The target was a bacterial CHRD domain-containing protein.

Target sequence: MSMDQSHTSEVTLDGAHEVPPTGSAASGSGTIMIAADKSVSGTVNTRGIQGKVAHIHEGALGKNGPVLIPLQKTGDDTWVVPAGAKLTDAQYASYMAGNLYVNVHSATNPAGEIRGQLLP

Starting minibinder sequence: RPTEIEYEGVTVRAASAAAIRREVLRHGGDSPLLEFEDDDDRIVQVLFLRDGRSLEAFVFVRTPDDDEDDYDQVAAFFTWDERRERFVRERQ

Backbone model:
């Protein structure tokens, strides 16, 4: 097995995973793929949130961190990883350690309303 | 004329509103993510976006804690105010 194989992360977003937790009843689910060349693709669907922006961030469970990849909004509840998105070597190491997350920001929760970790 | 956004002690200086608006509209929604680090090692990330006819900015500021590997972070949405010719913070 090569250490450069493709990985698929099934992600579930909720308010309990935000830092601090939001208590939101909204949810999200998605599939994010990281290829052997560190290319990123995938889709996230949300429910019960008026999401304005969504991102992949650097951050361990329980911690916050910078935006890495802005997601493109393709519908009221649909977000996609933009074409050409790619992780650096350091960001890929963070992914493999479980230290990337996806979240969705809203007007009422600009710092983030729902969140889920991307696990390899 | 360049625009400015002040947020949490950081001043973001960007292109003119007209230039920003053309870029966002030409590309159908969002500008590229802008990122810089100020003199205090704060990481500032800005995304310009269209919401209907409104021009908006999302500003995210991450401040390293003095003695930790964690971060204080804040974010806000701003809307371009045509009369004032500036971005103003959106109410939560």
């Amino acid at each position: 097995m090569s250490m450069d194989q493709s990985h698929t992360s099934e992600v579930t977003l909720d308010g309990a995973h935000e830092v601090p937790p939001t208590g939101s009843a909204a949810s999200g689910s998605g599939t994010i793929m990281i290829a052997a060349d560190k290319s990123v693709s995938g889709t996230v669907n949300t429910r019960g949130i008026q999401g304005k922006v969504a991102h992949i961030h650097e951050g361990a469970l329980g911690k916050n961190g910078p935006v890495l990849i802005p997601l493109q909004k393709t519908g009221d509840d649909t977000w996609v990883v933009p074409a050409g998105a790619k992780l650096t070597d350091a960001q890929y190491a963070s992914y493999m350690a479980g230290n990337l997350y996806v979240n969705v920001h809203s007007a009422t929760n600009p710092a983030g309303e729902i969140r889920g970790q991307l696990l390899p | 004329r360049p625009t400015e956004i002040e947020y949490e002690g950081v001043t973001v200086r960007a292109a003119s509103a007209a230039a920003i608006r053309r870029e966002v509209l030409r590309h159908g929604g969002d500008s590229p993510l802008l990122e810089f680090e100020d003199d205090d090692d704060r990481i500032v990330q800005v995304l310009f976006l269209r919401d209907g006819r409104s021009l908006e900015a999302f500003v995210f500021v991450r401040t390293p804690d003095d003695d930790e590997d964690d971060y204080d972070q804040v974010a806000a949405f701003f809307t371009w105010d045509e009369r004032r010719e500036r971005f103003v913070r959106e109410r939560q």

Every structure and binding outcome described here was computed, and none was measured in an experiment.

The first step put proline in place of Phe60, a residue of the binder's fifth strand that rested against target His57. The variant scored far below the starting design, which remained the template for further replacements. It could not be placed reliably on the target. Proline lacks a backbone amide hydrogen, so it probably disturbed the strand besides removing an aromatic contact.

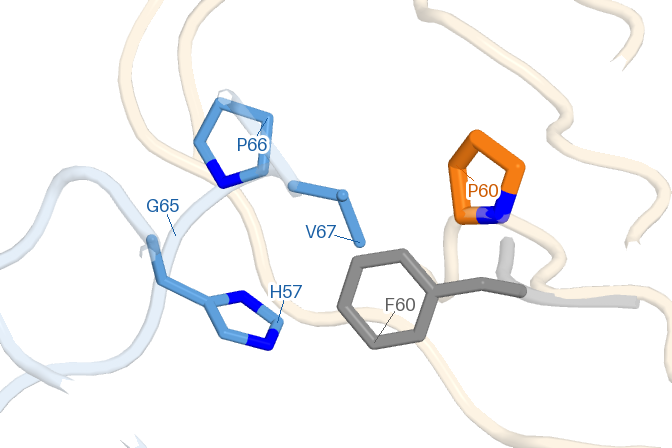
Proline (orange) in place of Phe60 (gray), overlaid on the template's pose, with target His57, Gly65, Pro66 and Val67 in blue. Each close-up shows one of several predicted models, with close polar atoms joined by dashes; a bond that most other predictions lack is treated as absent in the text.

Leucine was then tried in place of Ala75, which lay in the sixth strand against target Pro110. This design was predicted to bind much worse, and its position on the target was uncertain. The space beside the proline ring may have had room for little more than a methyl group.

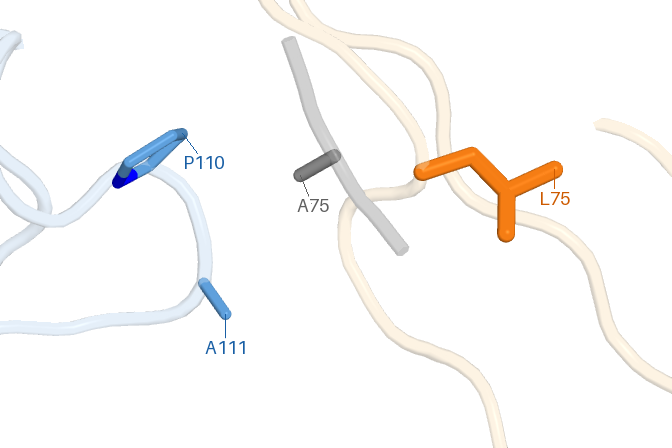
Leucine in place of Ala75, with target Pro110 and Ala111.

In the fourth strand, valine took the place of Gln45, which touched target Pro66 and Val67 and hydrogen-bonded to the latter's backbone. The result was a far poorer predicted binder, with no dependable bound arrangement. A short, nonpolar side chain cannot make that hydrogen bond, which likely helped anchor the target loop.

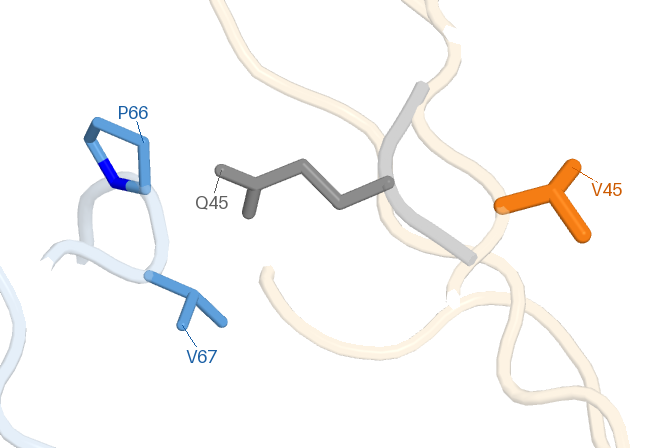
Valine in place of Gln45, overlaid on the template's pose, with target Pro66 and Val67.

The next replacement was serine in place of Glu56, a fifth-strand residue that formed a salt bridge with target Lys52. It scored below the template. The modelled complex was too uncertain to show new contacts, but a short, neutral serine presumably gave up the attraction to the lysine.

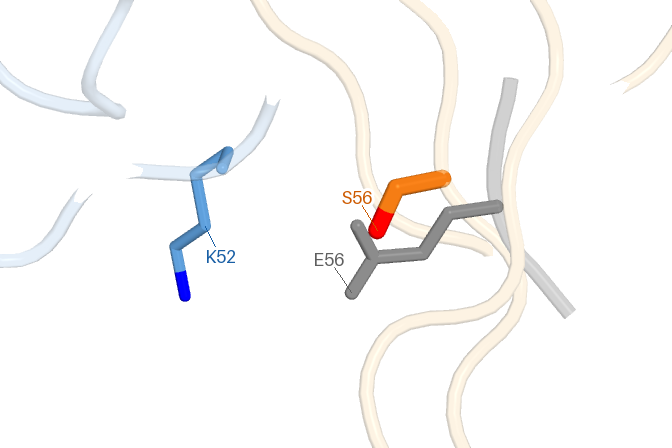
Serine in place of Glu56, with target Lys52.

At the binder's C terminus, alanine went in place of Gln92, which leaned on target Pro110. The variant scored about level with the template and was not carried forward. Alanine touched target Thr108 instead, suggesting that this chain end could trade one peripheral contact for another at little cost.

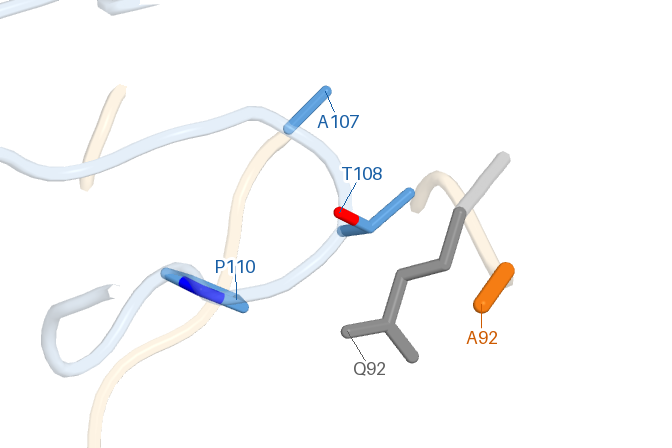
Alanine in place of Gln92, with target Ala107, Thr108 and Pro110.

Another step put methionine in place of Ala75, the small residue facing target Pro110. Predicted binding was much worse, and no trustworthy complex emerged. Methionine is more flexible than leucine, yet both fared badly, which pointed to size as the likely difficulty.

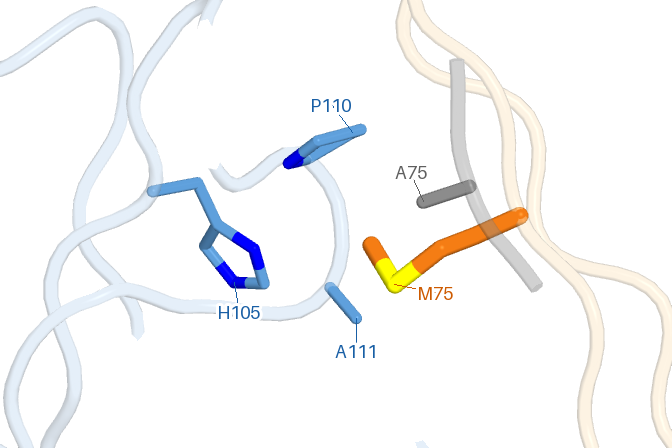
Methionine in place of Ala75, with target His105, Pro110 and Ala111.

Valine was tried in place of Asp30, a binder loop residue that only grazed target Leu71. This variant was predicted to bind better and became the template. The binder shifted, and its new valine settled against target Val53. Binder Leu49 and Phe58 reached target Lys52, while some contacts lapsed, including that of binder Phe60 with target His57. A nonpolar side chain probably suited this hydrophobic patch better than a carboxylate, which is costly to strip of water.

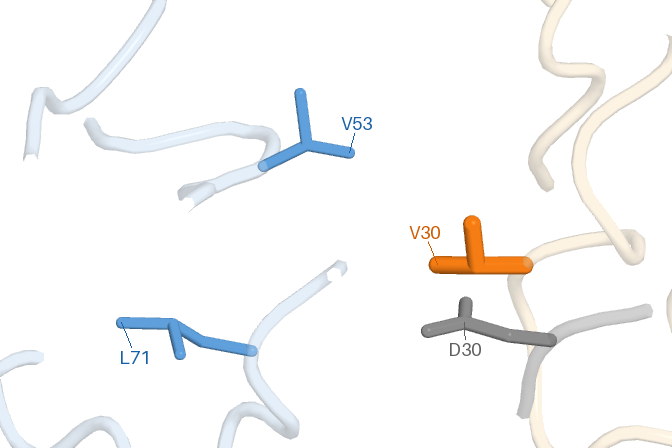
Valine in place of Asp30, with target Val53 and Leu71.

On the Val30 template, proline went in place of Leu47, a fourth-strand residue lying against target His55. The design scored far below the template and had no well-defined placement. As at binder position 60, proline may have both removed a packing surface and disrupted the sheet's hydrogen bonding.

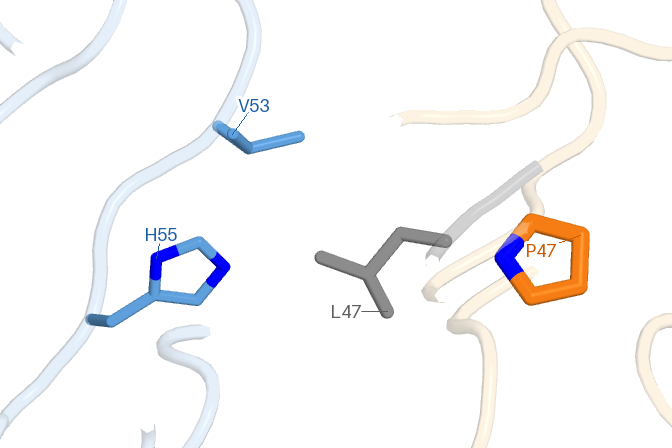
Proline in place of Leu47, with target Val53 and His55.

In the sixth strand, valine took the place of Phe77, which met target Lys52, Ala107 and Pro110. It made a much poorer predicted binder, whose contacts could not be assigned with confidence. Valine is hydrophobic and well suited to strands, so the likely loss was the ring's reach and breadth.

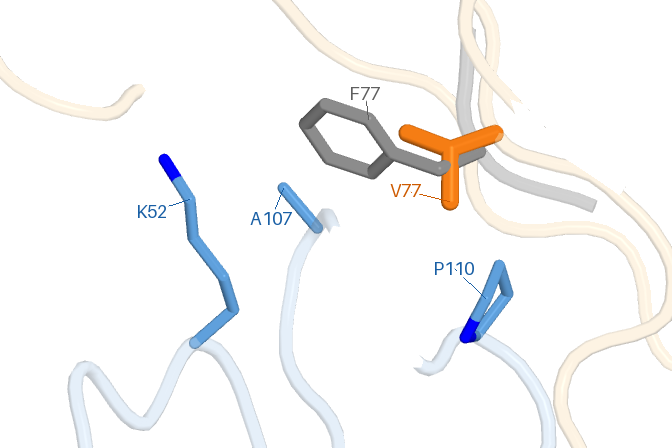
Valine in place of Phe77, overlaid on the template's pose, with target Lys52, Ala107 and Pro110.

The following step put glutamine in place of Phe58, which projected from the fifth strand among target Lys52, Val53, His105, Ser106 and Pro110. The variant was predicted to bind far worse, and its docking was unresolved. A polar amide was probably a poor substitute for an aromatic ring in such close surroundings.

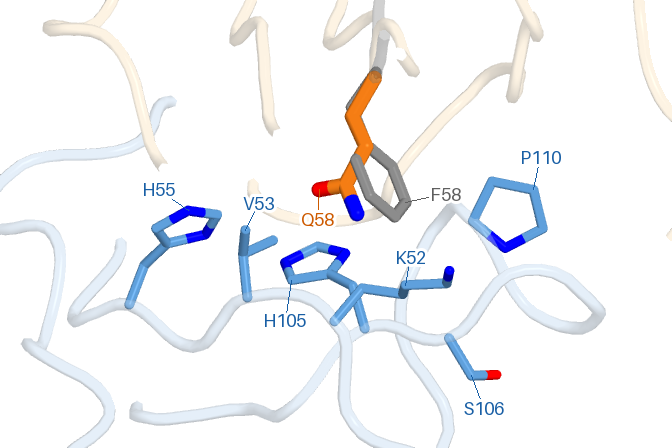
Glutamine in place of Phe58, overlaid on the template's pose, with target Lys52, Val53, His55, His105, Ser106 and Pro110.

Aspartate was then placed in the first helix, in place of Ala18, which had no consistent contact with the target. This design scored below the template. The aspartate made no lasting contact either, so the interface did not explain the result. Its lower helix propensity was one possible cause.

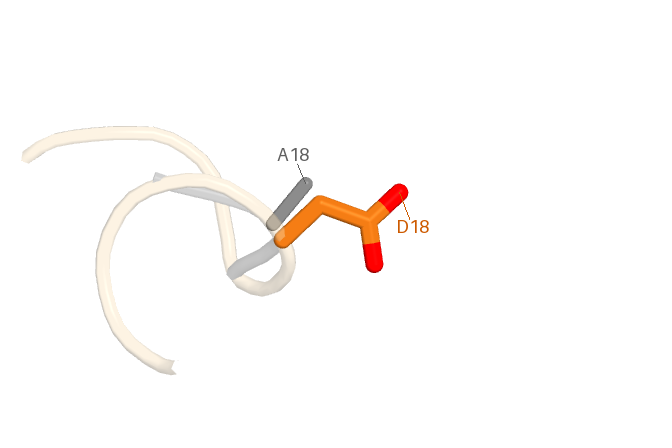
Aspartate in place of Ala18, with the template overlaid on the variant's pose and no target residue near enough to draw.

Valine came next in place of Phe58, the ring lying between target Val53, His105 and their neighbours. Predicted binding was far worse. The valine only brushed target Val53, and binder Val30 lost its hold on that residue. Contacts gained elsewhere, including a salt bridge from binder Glu90 to target Lys52, did not compensate. Hydrophobicity without sufficient bulk seemed inadequate here.

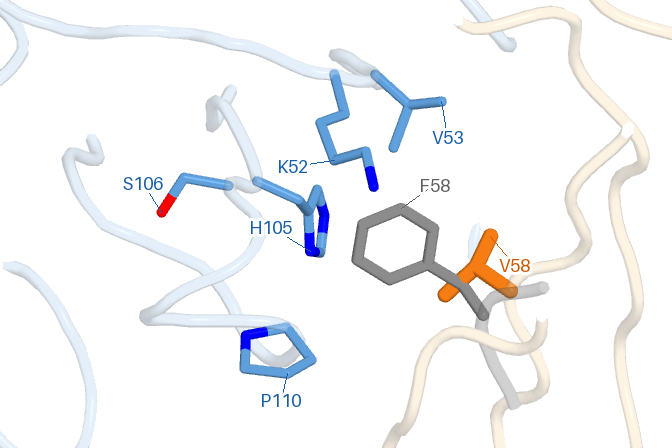
Valine in place of Phe58, with target Lys52, Val53, His105, Ser106 and Pro110.

Arginine was also tried in place of Phe58, whose target partners included Lys52 and Val53. It scored far below the template, leaving no credible bound geometry. Arginine is large, but would have brought a positive charge near the lysine. Together with the glutamine and valine results, this suggested a need for a broad, uncharged, largely nonpolar side chain.

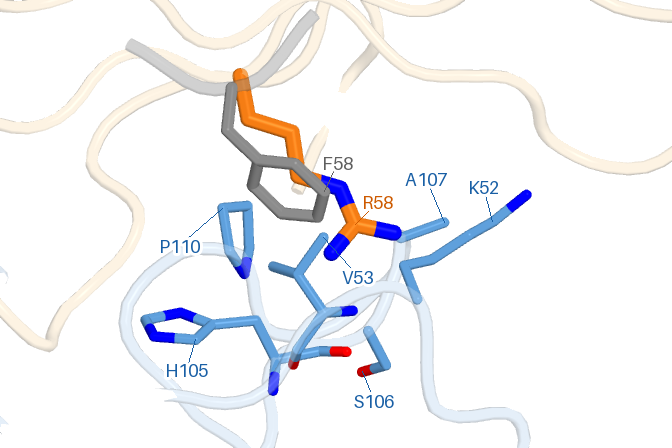
Arginine in place of Phe58, overlaid on the template's pose, with target Lys52, Val53, His105, Ser106, Ala107 and Pro110.

In the fourth strand, phenylalanine went in place of Leu49, which rested on target Lys52. The variant was a far better predicted binder and became the template, retaining Val30. The ring covered both Lys52 and Val53 of the target, and the binder shifted again. Its Val30 moved from target Val53 to Gln72, its His27 made a backbone hydrogen bond to that glutamine, and its Leu47 reached target Pro70. Binder Phe58 let go of target Lys52 and Ser106. The gain probably reflected both the wider aromatic surface and the new seating.

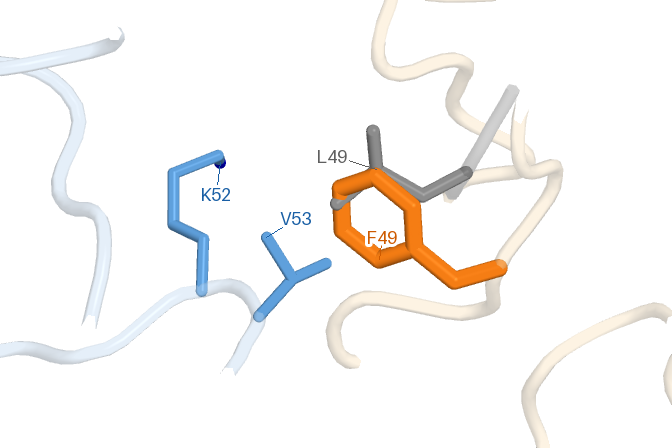
Phenylalanine in place of Leu49, with target Lys52 and Val53.

Methionine then took the place of Gln45, which still lay against target Pro66 and Val67 and bonded to the backbone there. This design was predicted to bind much worse. Methionine found no stable partner, and the binder moved, losing its contacts from His27 and Val30 to target Gln72. Since methionine roughly matches glutamine in length, and valine had also fared badly, the hydrogen-bonding amide appeared to be the important feature.

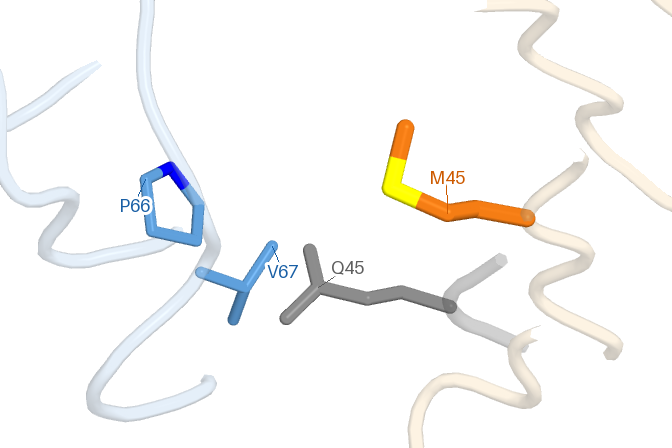
Methionine in place of Gln45, with target Pro66 and Val67.

A further step put leucine in place of Arg62, a fifth-strand residue lying across target Gly65 and Pro66. It scored above the template and was carried forward. Leucine kept both contacts, while binder Glu68 gained a backbone hydrogen bond to target Lys63, binder Asp70 bonded to the backbone of target Asn64, and binder Tyr71 met target Gly65. A compact, nonpolar side chain may have matched the glycine and proline surface better and let the neighbouring binder loop draw closer.

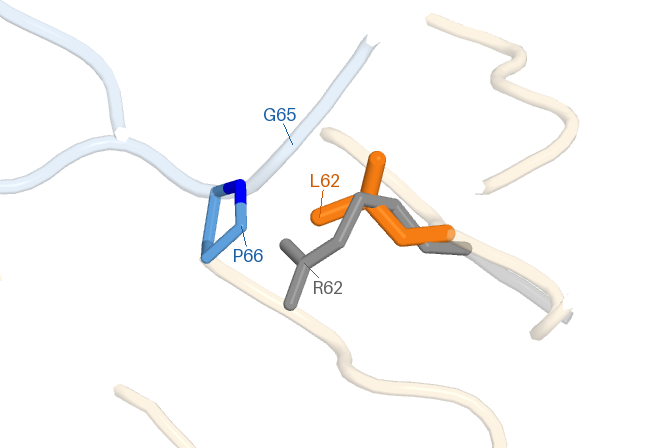
Leucine in place of Arg62, with target Gly65 and Pro66.

Glutamine was tried in place of Phe77, which by then touched target Lys52, Val53, His105, Ser106, Ala107 and Pro110. The result was a far poorer predicted binder. Glutamine merely skimmed target Lys52, Ala107 and Pro110, while binder Glu56 lost its salt bridge and binder Val30 left target Pro70 and Gln72. As with valine here, losing the broad ring seemed the likely cause.

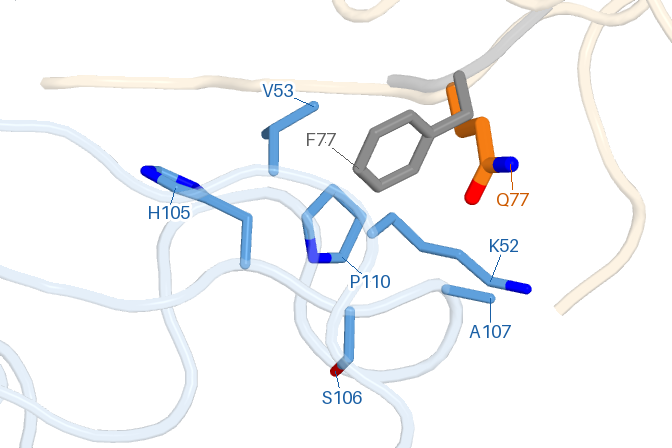
Glutamine in place of Phe77, with target Lys52, Val53, His105, Ser106, Ala107 and Pro110.

The best design of the series carried valine in place of Asp30, phenylalanine in place of Leu49 and leucine in place of Arg62. It was predicted to bind far better than the starting design, and its interface was modelled with confidence.

Final sequence: RPTEIEYEGVTVRAASAAAIRREVLRHGGVSPLLEFEDDDDRIVQVLFFRDGRSLEAFVFVLTPDDDEDDYDQVAAFFTWDERRERFVRERQ

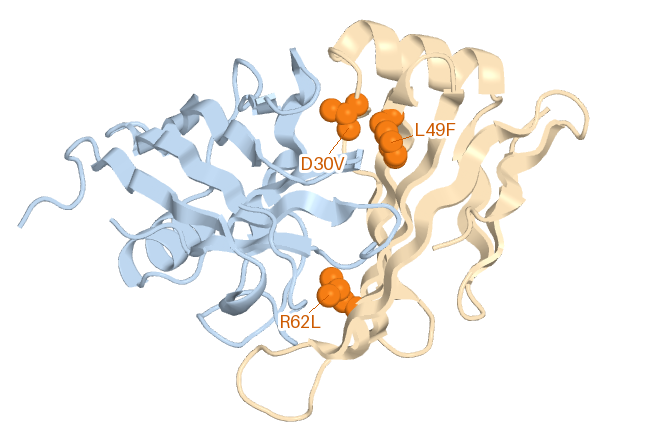
The final complex, with the target in pale blue, the binder in pale orange and binder Val30, Phe49 and Leu62 as orange spheres.

Overall, the predictions favored a binder sheet presenting aromatic rings at positions 49, 58 and 77 to the target surface around Lys52, Val53 and His105. They preferred nonpolar side chains to the original charged ones at binder position 30, beside target Pro70 and Gln72, and at binder position 62, over target Gly65 and Pro66. Polar residues were favored where they had a specific partner: binder Gln45 for the backbone of target Val67, and binder Glu56 for the charge of target Lys52. Binder position 75 did best as a small alanine against target Pro110, whereas the binder's terminal glutamine appeared dispensable. The binder changes to avoid, by these predictions, were smaller or polar substitutes for Phe58 and Phe77, nonpolar ones for Gln45, bulk at position 75, aspartate at helix position 18, and proline in place of the strand residues Leu47 and Phe60.